The target was the lipoate-protein ligase LplJ from Bacteroidales, or possibly one domain of it, and the binder was a nanobody.

Target sequence: MVSILNDSTDAYFNLAAEEYLLRSFGQDVFMLWQNEPSVVIGKHQNVWAEINPAFIQERDIKVVRRFSGGGAVYHDLGNLNFTFIESSRNADFDKYTSLMVDLLAEVGVPAEADSRRGLTVQGLKISGSAQCIHRGKCMYHATLLYKTNLQMLASALQGDLSDSSEWGVERRAAYVHSVRSPVTNITHYLPSALQLQDFKNIIISFLLKKKIVEGEYQFSPYDLQAINQLKEEKYATTQWNFQATAPK

Starting nanobody: QVQLVETGGGLVQAGGSLRLSCAASGRTFSRYNMAWFRQAPGTEREFVALISIDGRADYADSVKGRFVISRDNDKNMAYLQMNSLKSEDTAIYYCGAISPRFEGLRGNSKAYAYWGQGTQVTVSS

Folding the sequences together gives this model.
């Protein structure tokens, strides 16, 4: 598959890029990307059950709804995000999980898969993932907590539950709710200091060595126009991101 | 970081007027659009009016032409002038603050960052 080293940190653009790549690009692709401080919610979530509105507004944190389902996650420049898009005939949840476990082992991090499409080190979560299938294509994407601001993560996702307690949570709504897990950063378990850029370079070299990626692709002017149109019409809108209306 | 306090509620006869005030303290008031919501017993908070940071006002259809929202950034105050009051206007009135980047959510009380404690308005017939 081709690799895209996406240097955008705009969550609205980056989520629009994923949908564009899934629905319109036509090639198998791997994308490496990051966001400035953002909350990314699953397609079927009620945003108001997942975020602290005061904290989000005080810190200018973006809120964006992704194309795939699942729970809410927090991104900042200490997260590293992966997206694989390929034929659903080749889709295999265990394949991606095993690939990420092997990658982390190469840098000396003893990660384990869990049953919730996540990775842990010593029982603490370092990665979450989601997958969807659309018209014979599969999108698998995951985030790694490399050097994420865990205090921002806790505060943005739940106001009075900043210490990760769920005891104040109200009744279940008709929407998908996040399942909280204790989290940690990959940098805590690295045997030697490693800058984020060096970690990115190790990832790309690993994927090249495994012959998973074959070369770098840069977005064409056509790609950028289509992505920015999708961003403006959908991913940057309050209607898409904050569709908080109950299914009445 | 922003604390909101409403004053000016009370009992008034139908056809009368009241002026509600919302005093803001804490960080910069001028960063937020200011709004009034109201809540009658057994109902959800409903949008009444919003005044943007640049002075543009927006109203619910039920109060348009009778209510006037304003703000004074130097005093950190928002106001709701309520004229031609009807018994249907009886409610607890709440002042709220919302970032301008969330303006498309002005009618959604869950989107508001800060709320006051409310002031009772009772309109007798």
């Amino acid at each position: 598959m081709v690799s895209i080293l996406n240097d955008s940190t705009d969550a609205y653009f980056n989520l629009a890029a994923e949908e564009y790549l899934l629905r319109s690009f036509g090639q198998d692709v791997f994308m490496l990307w990051q966001n400035e401080p953002s909350v990314v919610i699953g397609k079927h979530q009620n945003v108001w059950a997942e975020i602290n509105p005061a904290f989000i507004q005080e810190r200018d944190i973006k809120v964006v709804r992704r194309f795939s389902g699942g729970g809410a996650v927090y991104h900042d420049l200490g997260n590293l995000n992966f997206t694989f898009i390929e034929s659903s005939r080749n889709a295999d949840f265990d394949k991606y999980t095993s690939l990420m476990v092997d990658l982390l082992a190469e840098v000396g991090v003893p990660a384990e898969a869990d049953s919730r499409r996540g990775l842990t080190v010593q029982g603490l979560k370092i990665s979450g993932s989601a997958q969807c299938i659309h018209r014979g294509k599969c999108m698998y994407h995951a985030t790694l907590l490399y050097k994420t601001n865990l205090q921002m993560l806790a505060s943005a996702l739940q106001g009075d539950l900043s210490d990760s307690s769920e005891w104040g949570v109200e009744r279940r709504a008709a929407y998908v709710h996040s399942v909280r897990s204790p989290v940690t950063n990959i940098t805590h378990y690295l045997p030697s200091a490693l800058q984020l850029q060096d970690f990115k370079n190790i990832i790309i070299s690993f994927l090249l060595k495994k012959k998973i990626v074959e070369g770098e692709y840069q977005f064409s002017p056509y790609d950028l126009q289509a992505i920015n149109q999708l961003k403006e019409e959908k991913y940057a809108t309050t209607q898409w991101n904050f569709q908080a209306t109950a299914p009445k | 970081q922003v604390q909101l306090v409403e004053t000016g509620g009370g009992l008034v006869q139908a056809g009368g007027s009241l002026r509600l005030s919302c005093a803001a303290s804490g960080r910069t008031f001028s960063r937020y659009n200011m709004a009034w919501f109201r809540q009658a017993p057994g109902t959800e908070r409903e949008f009444v009016a919003l005044i943007s940071i640049d002075g543009r006002a927006d109203y619910a259809d039920s109060v348009k032409g009778r209510f006037v929202i304003s703000r004074d950034n130097d005093k950190n105050m928002a106001y709701l002038q309520m004229n031609s009051l009807k018994s249907e206007d009886t409610a607890i009135y709440y002042c709220g603050a919302i970032s301008p980047r969330f303006e498309g959510l002005r009618g959604n009380s869950k989107a508001y960052a800060y709320w006051g404690q409310g002031t009772q308005v009772t309109v007798s017939s």

The site was largely helical, taking in the target's W48, P53, A54, I56, Q57, E58, W167, T238 and F242, along with V63 on a strand and I51, D60 and D163 in loops. The nanobody met it mainly through CDR3, with help from CDR1, and served as the first working design. Residues are numbered sequentially along each chain, not by an antibody scheme. All structures and binding effects here were computed, and only experiments could confirm them.

When the binder took on I to H at position 98, its predicted engagement with the target was impaired. Both side chains at this CDR3 position only grazed the target's Q57. Elsewhere, the binder's R101 stopped packing against target D60, and its L105 drew away from target T238. The more polar histidine may have unsettled the base of the loop, and it was not kept.

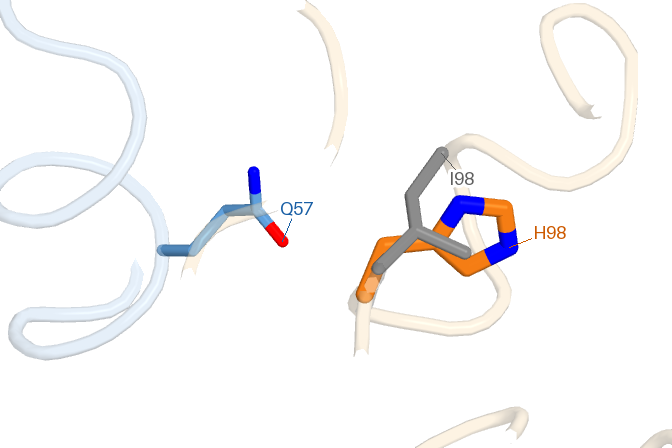
I to H at position 98 beside target Q57, with the old side chain in gray, the new one in orange and target residues in blue. These views use one predicted model apiece and draw its polar contacts as dashes; the description keeps to bonds found in a majority of the models.

When G to F at position 104 and K to S at position 110 were introduced together, the prediction was much looser binding. In CDR3, G104 had brushed target T238 and K110 had lain against target W48, but the mutant could not be placed reliably. Either the added ring or the shortened side chain could have been responsible, and both were dropped.

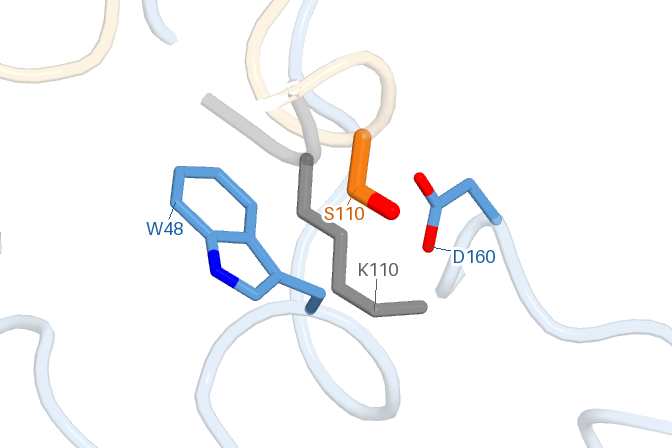
K to S at position 110, one of this mutant's two mutations, with target W48 and D160.

The computed effect on affinity of K to V at position 110 alone was severely detrimental. Again no trustworthy binding position emerged. Lysine's long carbon chain can lie across a tryptophan ring, and a short, branched valine probably could not reach target W48 in the same way. Serine may have had the same shortcoming, and K110 stayed.

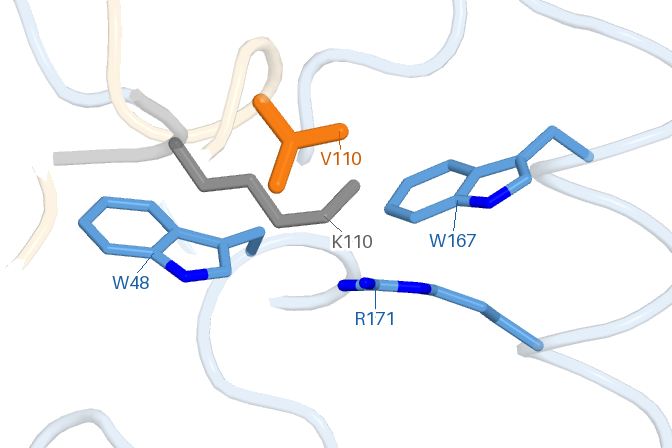
K to V at position 110, with target W48, W167 and R171.

Relative to the working design, F to Y at position 102 left the predicted association about the same. The CDR3 ring still rested on target Q57 and F242, and the tyrosine added a hydrogen bond to the backbone of target I61. The binder's R101 took over the salt bridge to target D60 from R31, but lost its packing there and its bond to the backbone of target I56. Gains and losses seemed to cancel, so F102 was retained.

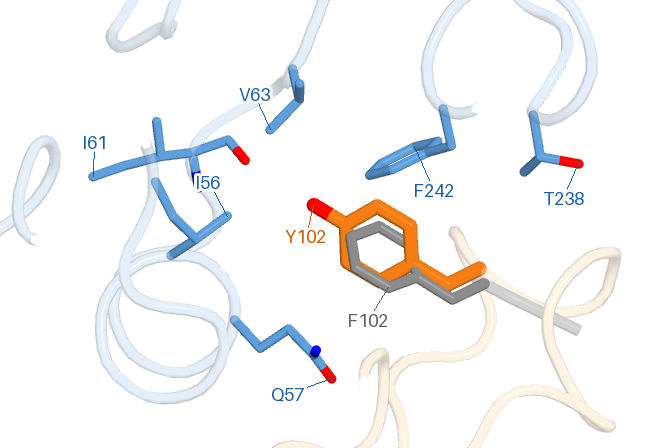
F to Y at position 102, with target residues including Q57, I61 and F242.

With Y to D at position 112, the modelled complex weakened sharply. The CDR3 tyrosine had made only glancing contact with target P53 and Q57, yet the mutant had no dependable placement. So little contact did not explain the loss. The ring may have supported the loop, or the new charge may have been unwelcome near target E58. Y112 stayed.

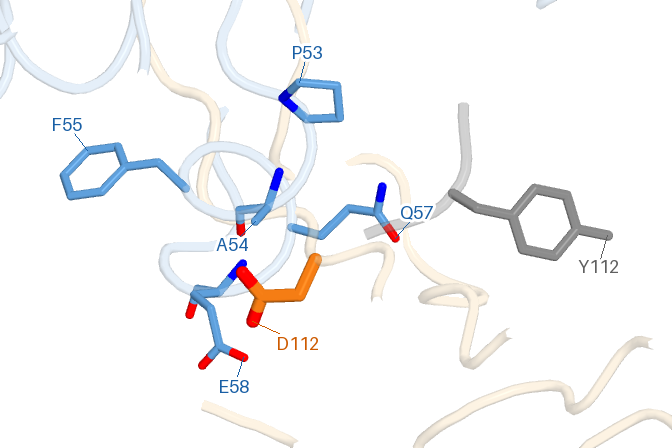
Y to D at position 112, overlaid on the earlier design's pose, with target P53, Q57 and E58.

When the binder took on N to D at position 33, its expected engagement was preserved. Neither residue at this CDR1 position touched the target consistently, which probably explained why the added charge mattered little. The working design remained as it was.

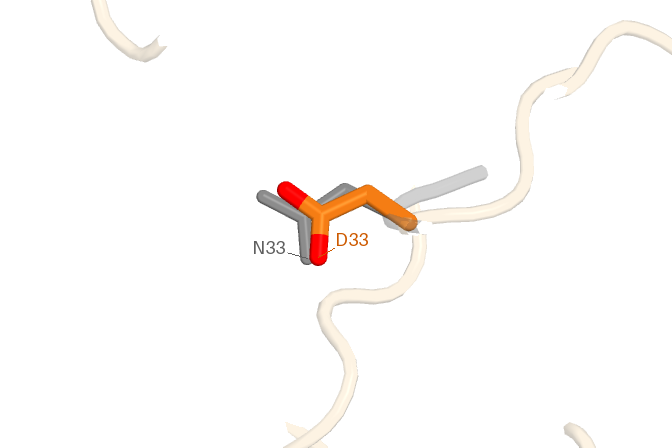
N to D at position 33, with no target residue near enough to draw.

Introducing Y to R at position 32 gave far looser predicted binding. Like the tyrosine, the arginine only skimmed target Q57 and E58, and it formed no salt bridge despite the nearby acid. The binder also lost the bridge from R31 to target D60, the packing of L105 on target T238 and that of Y114 on target E58. This suggested that a ring in CDR1 helped seat the surrounding interface, and the arginine was discarded.

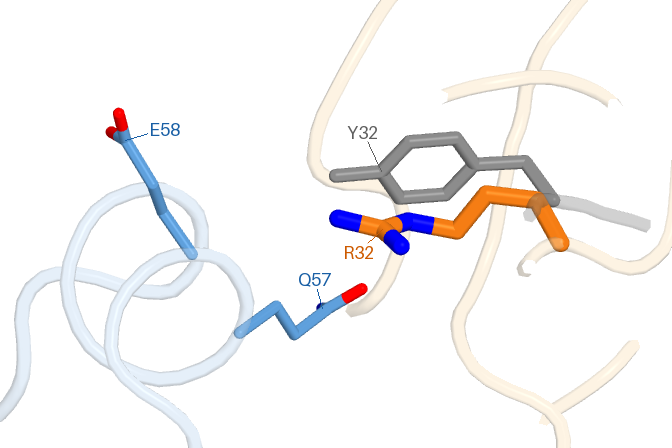
Y to R at position 32, with target Q57 and E58.

For F to S at position 102, the predicted effect on affinity was strongly detrimental. Phenylalanine had covered target Q57 and F242, whereas the serine mutant found no convincing fit. Since tyrosine had been tolerated, the likely cause was the missing ring and not the added hydroxyl. Serine was not carried forward.

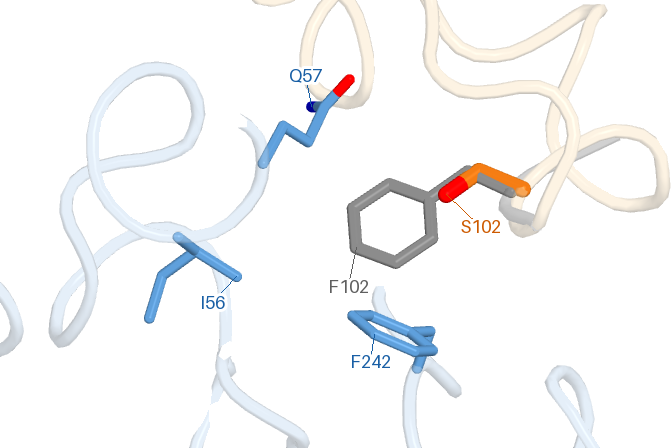
F to S at position 102, overlaid on the earlier design's pose, with target I56, Q57 and F242.

Compared with the working design, F to W at position 102 strengthened the modelled association. Tryptophan kept the contacts with target Q57 and F242 and extended to W48, P53 and I56. The binder's R101 exchanged its hydrogen bonds to the backbone of target I56 and I61 for a salt bridge with D60. The larger ring apparently filled a mostly hydrophobic hollow that phenylalanine had only partly occupied. This mutant became the working design.

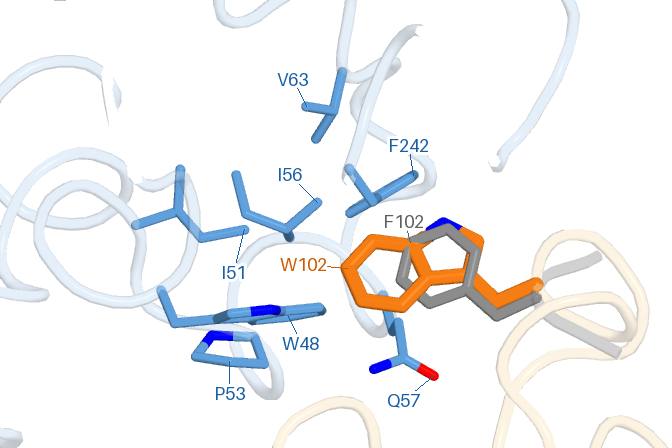
F to W at position 102, with target residues including W48, P53, I56, Q57 and F242.

Owing to L to F at position 105, the predicted complex became much weaker. The CDR3 leucine had nestled against target W48, T238 and F242, and its replacement left the binder without a credible placement. Phenylalanine was plausibly too large or rigid for this spot, especially with the binder's W102 using the same aromatic residues. L105 was kept.

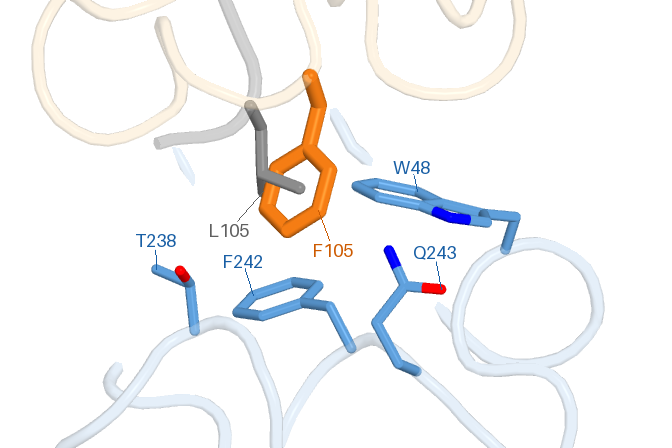
L to F at position 105, with target W48, T238 and F242.

When the binder took on both R to K at position 101 and G to E at position 104, its computed engagement was enhanced. K101 maintained the salt bridge to target D60 and also packed against it. Where glycine had hardly reached target T238, E104 lay against it and formed a hydrogen bond, a natural pairing for a carboxylate and a threonine. A backbone bond from the binder's Q1 to target E58 was lost. Neither CDR3 mutation could be credited alone, and both entered the working design.

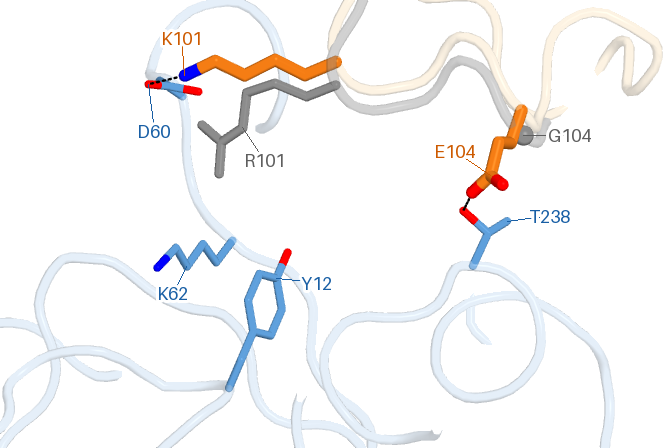
R to K at position 101 and G to E at position 104, with target residues including D60 and T238.

Once A to E at position 113 was introduced, the model pointed to much looser binding. The CDR3 alanine had sat against target A54, and the mutant could not be positioned with any certainty. A close fit between methyl groups probably left no room for glutamate, whose charge may also have been repelled by target E58. A113 stayed.

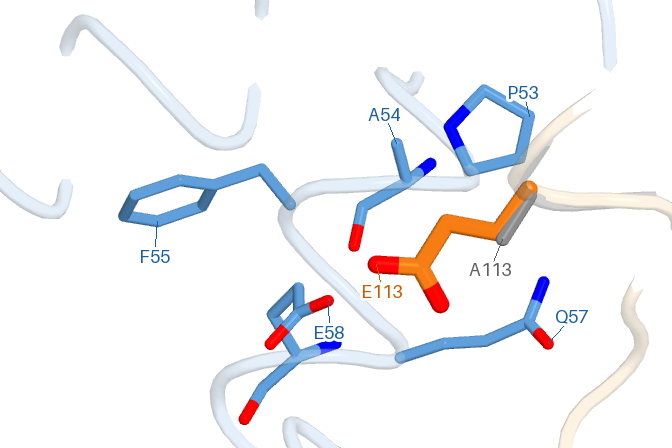
A to E at position 113, overlaid on the earlier design's pose, with target A54, Q57 and E58.

The expected effect on affinity of R to L at position 27 was negligible. Neither side chain at this CDR1 position held a lasting contact with the target, so removing the charge apparently cost little. The mutation was not adopted.

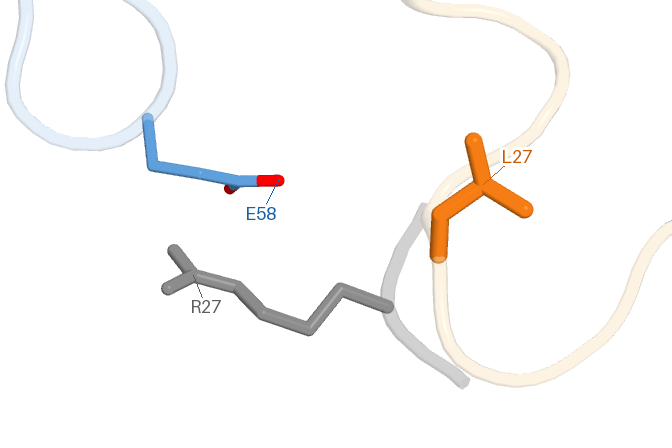
R to L at position 27, with target E58.

Relative to the working design, K to R at position 101 with W to Y at position 102 greatly weakened the predicted association. R101 merely brushed target D60 and K62, with no salt bridge. Y102 held target Q57 and F242 but gave up W48, P53 and I56. A new bridge from the binder's K110 to target D163 did not compensate. Arginine had paired with D60 in earlier designs, and tyrosine had only matched phenylalanine, so the smaller ring plausibly contributed, though the two effects were not separated. K101 and W102 remained.

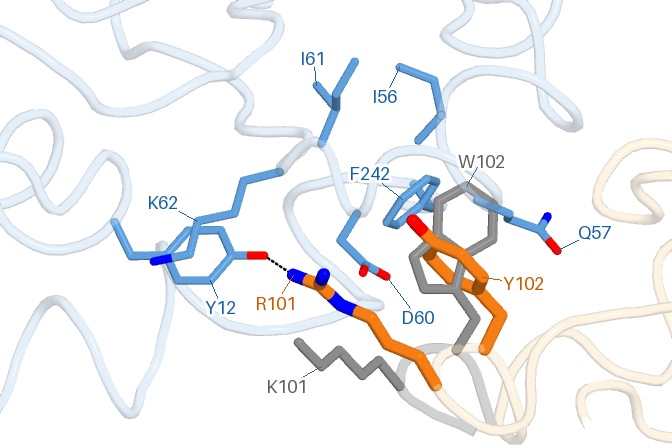
K to R at position 101 and W to Y at position 102, with target residues including I56, Q57, D60, K62 and F242.

With Y to W at position 32, the modelled complex strengthened. In the working design, this CDR1 tyrosine had been hydrogen-bonded to target E58. Tryptophan traded that bond for packing across Q57 and E58, while the binder's K110 gained a salt bridge to target D163. Together with the arginine result, this suggested that a broad ring suited the position better than a positive charge did. W32 joined the working design.

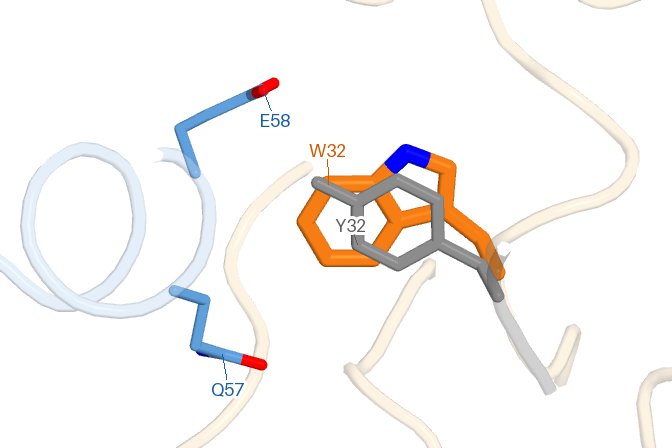
Y to W at position 32, with target Q57 and E58.

When the binder took on Y to F at position 112, its predicted engagement was essentially preserved. Both rings touched target P53 and Q57 only lightly. The hydroxyl therefore seemed dispensable, and the earlier aspartate result more likely reflected the lost ring or the added charge. Y112 was left in place.

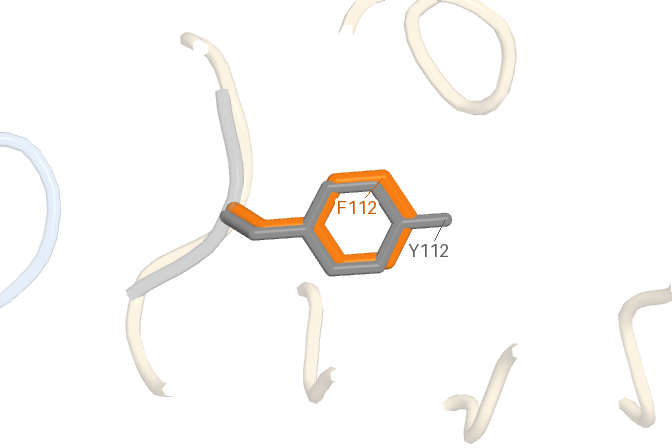
Y to F at position 112, with no target residue near enough to draw.

The best design overall carried Y to W at position 32, R to K at position 101, F to W at position 102 and G to E at position 104. It was predicted to bind far better than the starting nanobody, with a confidently modelled interface.

Final nanobody: QVQLVETGGGLVQAGGSLRLSCAASGRTFSRWNMAWFRQAPGTEREFVALISIDGRADYADSVKGRFVISRDNDKNMAYLQMNSLKSEDTAIYYCGAISPKWEELRGNSKAYAYWGQGTQVTVSS

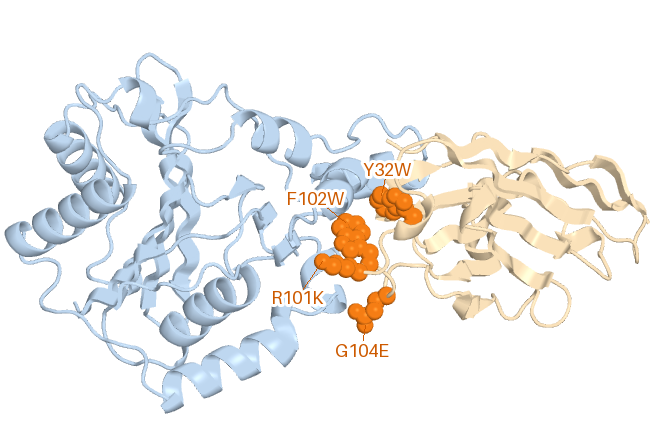
The whole final complex, with the target in pale blue, the binder in pale orange and the side chains that differ from the start as orange spheres.

The predictions favored a binder whose CDR3 covered the target's hydrophobic patch, with tryptophan at position 102 against W48, I56, Q57 and F242, leucine at 105 against W48, T238 and F242, and a long lysine at 110 across W48 and W167, within reach of D163. Around that patch, they favored lysine at 101 for target D60 together with glutamate at 104 for target T238, and tryptophan at 32 over target Q57 and E58. In the final model, the backbones of the binder's S99 and A111 hydrogen-bonded to target Q57, while its R31, Y114 and Q1 made polar contacts with target E58.

The predictions also favored keeping a small residue at binder position 113, an aromatic ring at 112 and isoleucine over histidine at 98. They argued against serine at 102, phenylalanine at 105, short side chains at 110, acids at 112 or 113, and arginine at 32. The mutations at positions 27 and 33, which had no lasting contact with the target, made little predicted difference.